Side-chain changes in a nanobody against an ERCC4 domain-containing protein

The target was an ERCC4 domain-containing protein from the TACK group: MEEVVQKIVIDTREPEEIADLLHGAGIGVEKRQLSVGDYVIDSETAVERKTASDFVRSLFDGRLLDQCSRLSSAYPNALLIVEGNFGEEVIWRENPRAFWGALVALYMEKRVIPFFTPSKEQTANLLVVLAKRRWERREVKLQIRQKPRVLSLREKQLYVVQGLPSVGTELAERLLRHFGSVRSVMKASESELMAVDGIGKTKASTISSLLDAPFEGWSSEQKKLLEV

The starting nanobody, numbered sequentially rather than by an antibody scheme, was: QVQLVESGGGLVQAGGSLRLSCVVSGSIPDLYAIGWYRQAPGKQRELVAAIFEDGFTLYVDSVKGRFTISKDNAKKTVYLQMNSLKPEDTADYFCNLMSIGHLSHRVWGQGTQVTVSS

Nothing was measured; all structures and effects on binding were computed predictions.

The first variant, F56P, changed a CDR2 phenylalanine that lay against target V90, I91 and E94. The predicted complex was more stable, and this became the template, the design on which further changes were made. Proline kept only the E94 contact, so the contacts did not explain the gain.

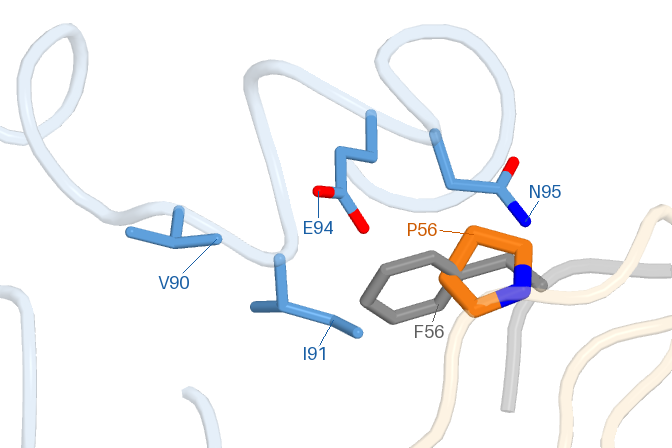
F56P near target V90, I91 and E94, with the old side chain gray, the new one orange and target residues blue. In every panel, a dashed line is a polar contact in that particular model; the text counts only contacts that most of the models share.

L31K and T57P changed a CDR1 leucine resting on target R97 and a CDR2 threonine grazing target I91. Together they likely made a far looser binder than the template. No reliable binding pose emerged. Lysine may have repelled R97, or proline may have distorted the CDR2 backbone.

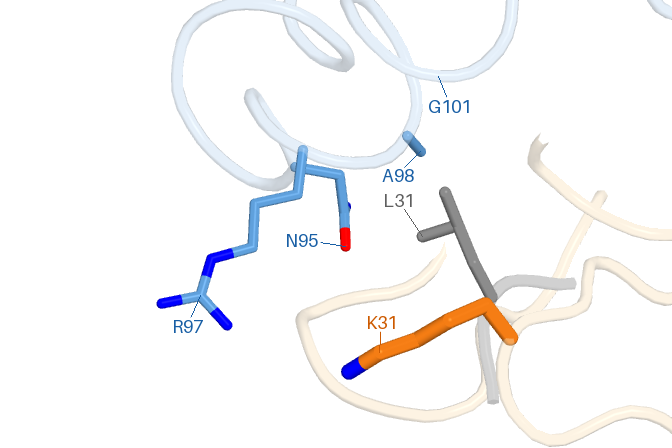
L31K near target N95, R97 and A98.

L31R and D54Y replaced the same leucine and a CDR2 aspartate that brushed target E94 and N95. The variant behaved as a severely compromised binder in the prediction, with no dependable placement. A positive charge beside target R97 was again a suspect, though the bulky tyrosine could also have been responsible.

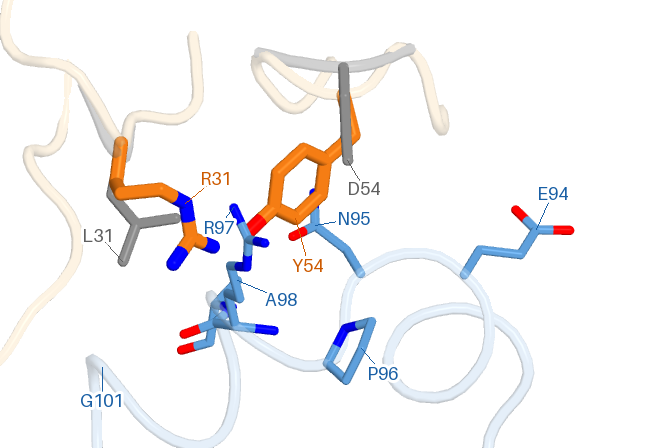
L31R and D54Y, laid onto the template's pose, near target E94, N95 and R97.

R106M replaced a CDR3 arginine that hydrogen-bonded to the backbone of target L59 and F60. Predicted binding was greatly reduced, and the arrangement of the complex became uncertain. Methionine's side chain cannot donate those bonds, which probably helped anchor this template.

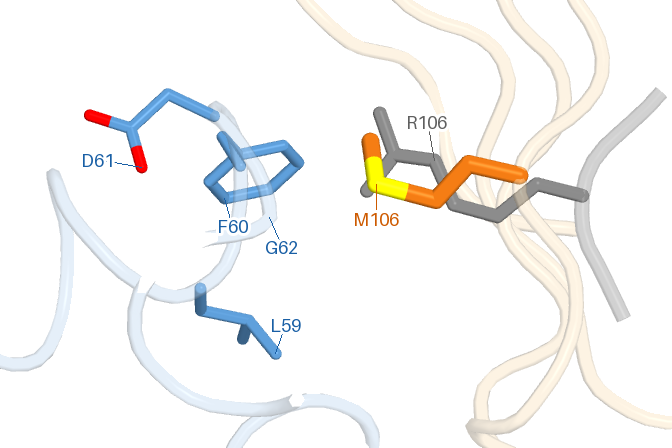
R106M near target L59, F60 and D61.

P56Y replaced the binder proline lying against target E94. The modelled complex was much less stable and had no trustworthy pose. Since phenylalanine had fitted here, ring size alone was an unlikely cause; the added hydroxyl may have been hard to accommodate.

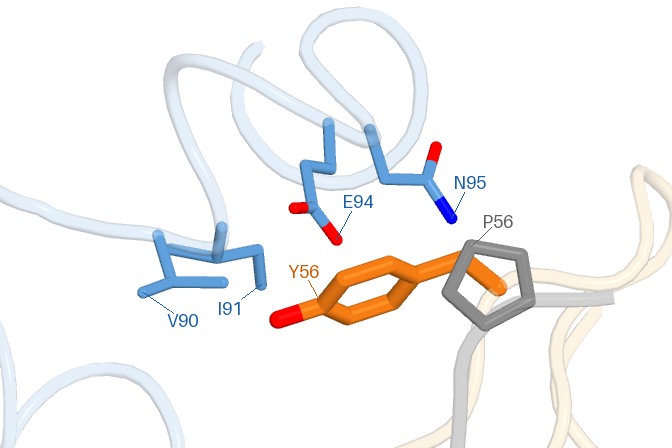
P56Y near target V90, I91 and E94.

T57F and I100M changed the threonine at the edge of target I91 and a CDR3 isoleucine touching target A98, G101 and A102. The binder was likely neither tighter nor looser, and the template stayed. F57 still only grazed I91. M100 kept A98 and formed a backbone hydrogen bond with A102, while binder F52 reached target F99. These gains may have offset the lost packing.

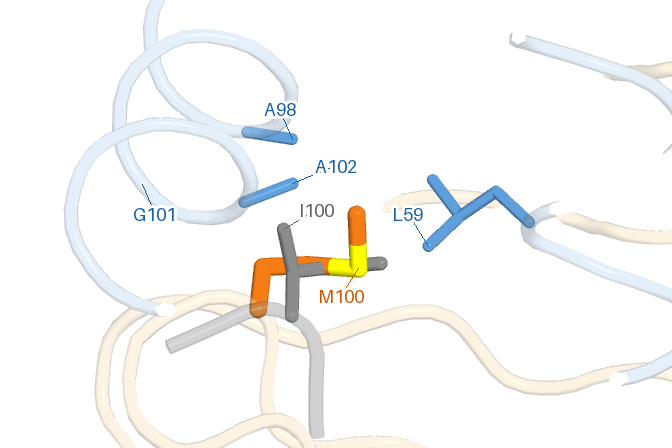
I100M near target A98, G101 and A102.

F52T and I100F changed a CDR2 phenylalanine touching target F60, I91, N95 and A98, along with that same isoleucine. The variant was modelled as an improved binder and became the template. T52 kept I91 and hydrogen-bonded to N95. F100 nestled against target L59, F60, W92 and A98, with a backbone hydrogen bond to A102. An aromatic ring plausibly suited that hydrophobic patch, and a hydroxyl the polar N95, although this variant could not separate their contributions.

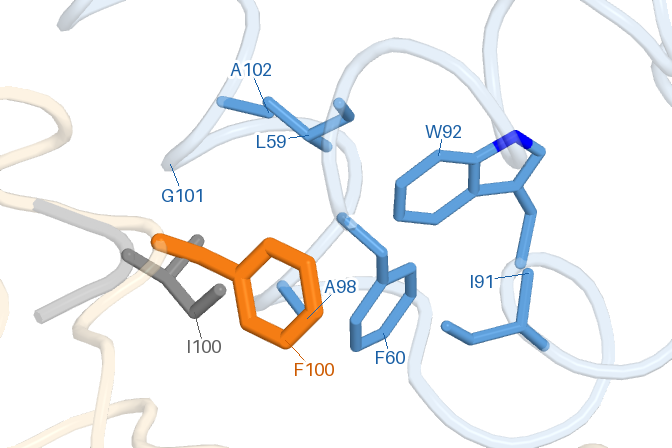
I100F near target L59, F60, W92 and A98.

F100V replaced the ring lying against target L59, F60, W92 and A98. Computed binding was sharply reduced, and no convincing pose remained. Valine is hydrophobic too, but was probably too short to span the patch.

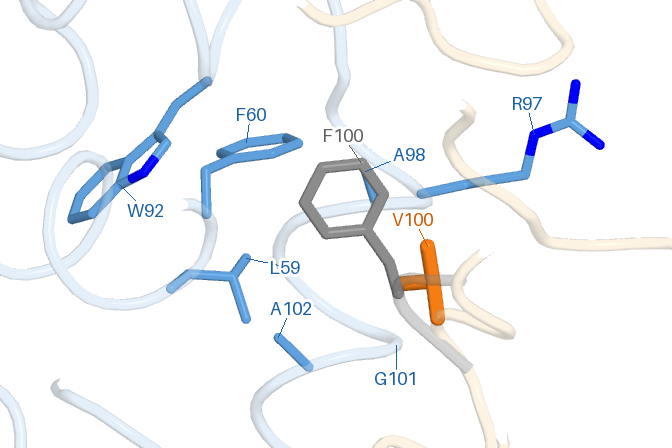
F100V near target L59, F60, W92 and A98.

L58I and L103E changed a CDR2 leucine on target F60 and a CDR3 leucine seated among target L59, L65, A102, A105 and L106. The predicted complex was far less stable, and the binder could not be placed reliably. Burying a carboxylate among nonpolar side chains seemed the likelier cause, though L58I may have contributed.

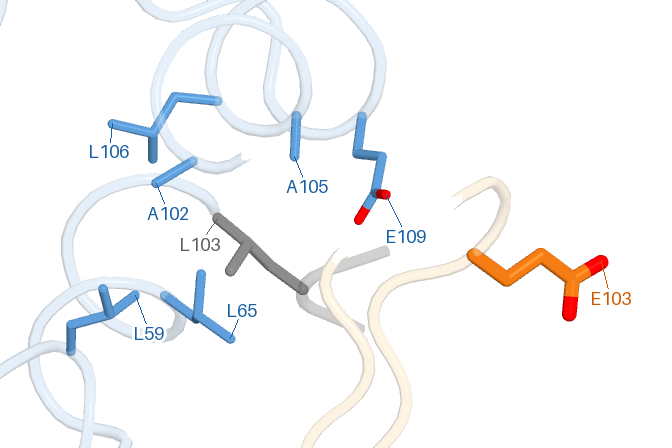
L103E, laid onto the template's pose, near target L59, L65, A105 and L106.

L31N and D54N replaced the leucine on target R97 and the aspartate skimming target E94 and N95. They likely made a tighter binder, and both were carried into the template. N31 packed against target R97 and A98 and hydrogen-bonded to their backbone. N54 bonded to the backbone of E94 and, through its own backbone, to N95. Binder P56 also gained target V90 and I91, and framework L47 reached target D61, while framework Y37 lost its packing against target F60. Neutral amides, which both donate and accept hydrogen bonds, apparently suited this polar stretch.

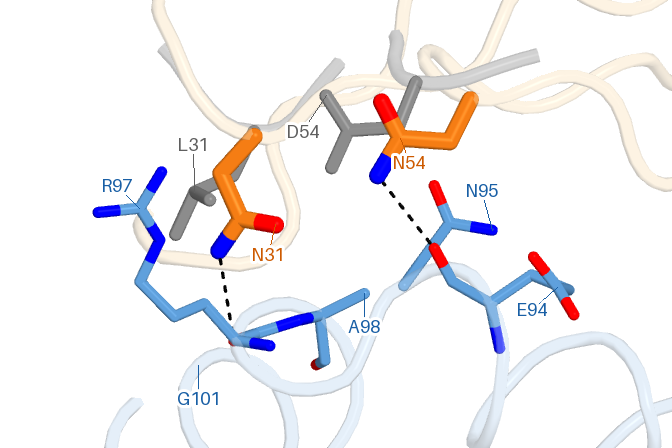
L31N and D54N near target E94, N95, R97 and A98.

N54A and F100M changed the asparagine bonded to target E94 and N95 and the ring in the hydrophobic patch. In the prediction, this variant behaved as a badly compromised binder. A54 made neither hydrogen bond, and M100 kept target F60 and A98 but lost L59 and W92. Either loss could have mattered.

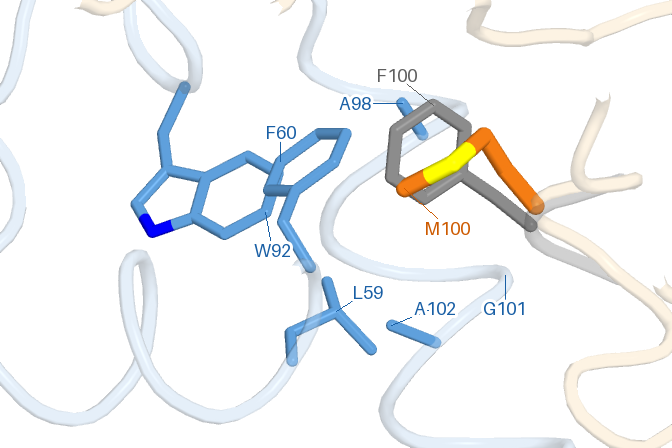
F100M near target L59, F60, W92 and A98.

T52F restored the original residue where threonine touched target I91 and hydrogen-bonded to N95. Predicted binding was reduced. The ring reached target F60, I91, W92, N95 and A98, but the bonds to N95 from binder T52 and the N54 backbone disappeared. Broader packing apparently did not repay those polar losses.

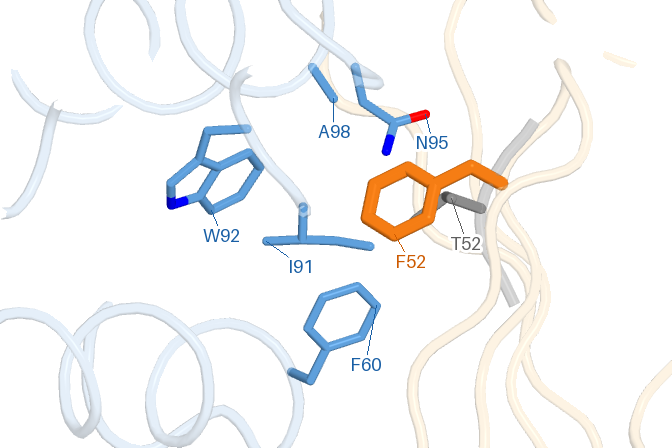
T52F near target F60, I91, W92 and N95.

G101A and R106V changed two CDR3 residues. Binder G101 lightly touched target G101, A105 and E109, while R106 by now only skimmed target L59, F60 and G62. The modelled complex was less stable. Alanine added little, and valine made no lasting contact. Binder L103 and S104 lost their backbone hydrogen bonds to target E109, although binder H102 gained a bond to it, suggesting that the loop had shifted unfavorably.

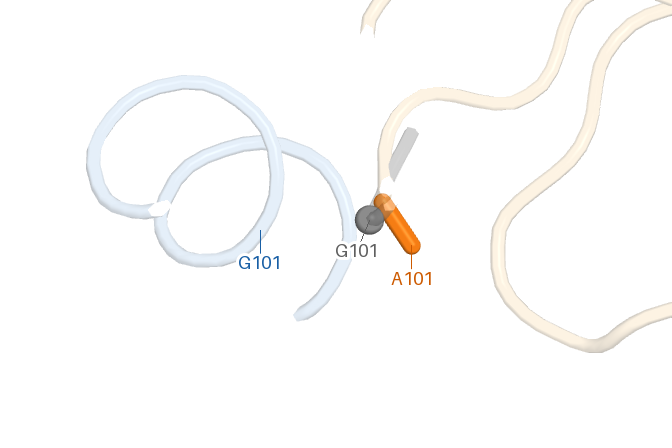
Binder G101A near the target's own G101.

T52F and P56F replaced the threonine bonded to target N95 and the proline on target V90, I91 and E94. The pair likely left binding neither tighter nor looser, and was not kept. F52 reached target F60 and A98, F56 added N95 to the proline's contacts, and binder N54 gained a hydrogen bond to N95. Because T52F alone had been unfavorable, F56 appeared to compensate, so the preference at position 56 probably depended on its neighbors.

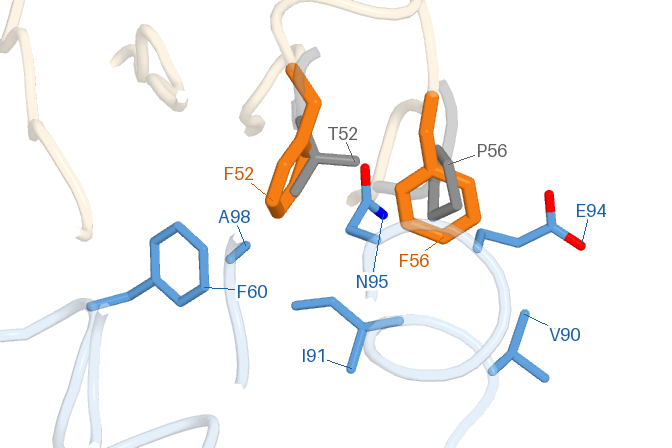
P56F and T52F near target F60, V90, I91, E94 and N95.

P56K and G101F changed that proline and the binder glycine grazing target G101, A105 and E109. The variant was predicted to behave much like the template, which was retained. K56 formed a salt bridge with target E94, and F101 lay against target R97 and G101. Binder N31, however, traded its bonds to the target backbone for one to N95, perhaps cancelling the gains.

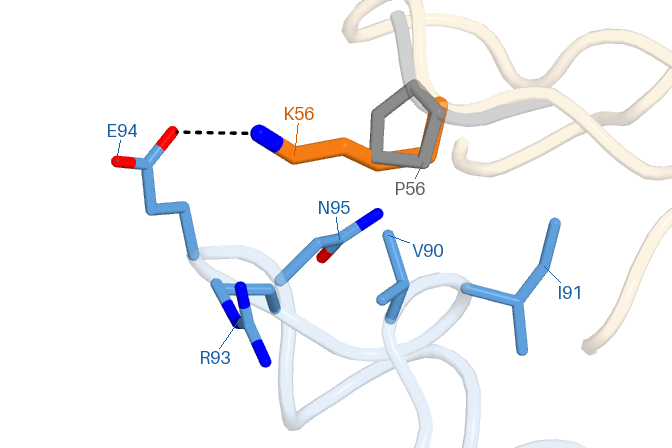
P56K near target I91, R93 and E94.

D30S and P56F replaced a CDR1 aspartate salt-bridged to target R97 and, again, the proline on target V90, I91 and E94. Computed binding was reduced. S30 had no persistent contact, whereas F56 kept the proline's partners. The missing salt bridge was a plausible cause, though neither change was tested alone on this template.

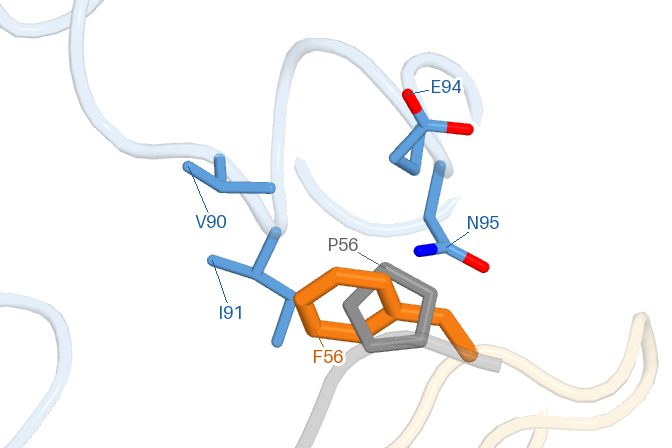
P56F near target V90, I91 and E94.

N31E and A50W changed the asparagine bonded to the backbone of target R97 and A98 and a CDR2 alanine against target F60. The predicted complex was less stable. E31 exchanged those bonds for a salt bridge with R97. W50 touched target V56, F60 and I91, while binder L58 lost F60. The lost hydrogen bonds or crowding by tryptophan may have outweighed the new contacts.

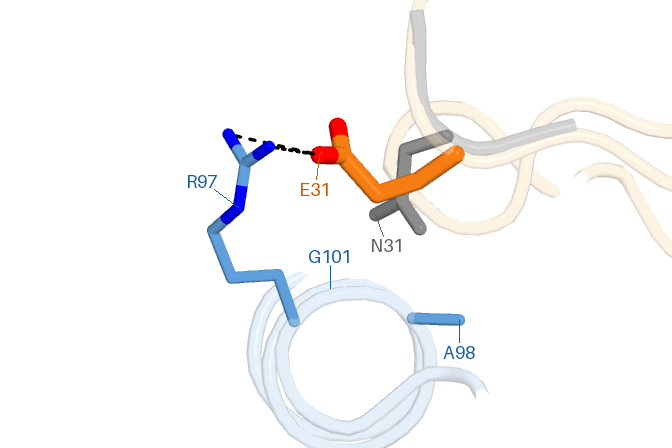
N31E near target R97, A98 and G101.

The best design carried L31N, F52T, D54N, F56P and I100F. Its interface was modelled with confidence, and its predicted binding was far better than that of the start.

Its sequence was: QVQLVESGGGLVQAGGSLRLSCVVSGSIPDNYAIGWYRQAPGKQRELVAAITENGPTLYVDSVKGRFTISKDNAKKTVYLQMNSLKPEDTADYFCNLMSFGHLSHRVWGQGTQVTVSS

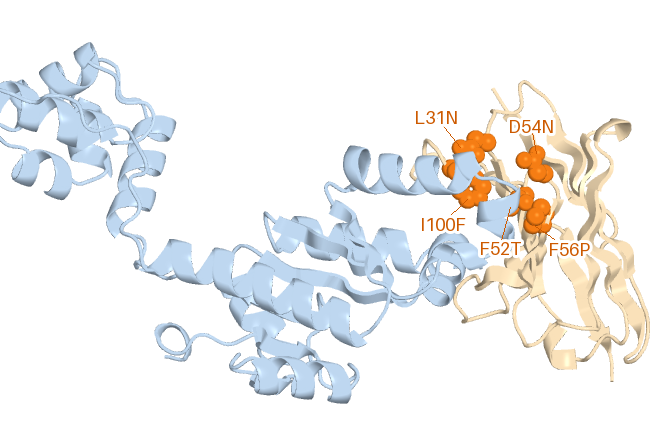
The final complex, with the target pale blue, the binder pale orange and side chains that differ from the start as orange spheres.

Overall, the predictions favored hydrophobic cover for target F60 and its surroundings. Binder A33, L47, A50, L58 and M98 enclosed F60, and Y37 bonded to its backbone. A large aromatic at binder position 100 reached target L59 and W92, while leucine at 103 filled the neighboring nonpolar site and, with S104, hydrogen-bonded to target E109.

Along target E94 to A98, they favored compact hydrogen-bonding residues, namely binder N31, T52 and N54, with acidic D30 facing target R97. Proline served at binder position 56, where phenylalanine or lysine was tolerated in particular combinations. Taken singly, the changes to avoid were valine at 100, tyrosine at 56, a return to phenylalanine at 52, and removal of R106 while it gripped the target backbone. Paired changes argued, less conclusively, against charge at binder positions 31 or 103, bulk at 50, and loss of the polar contacts at 30 and 54.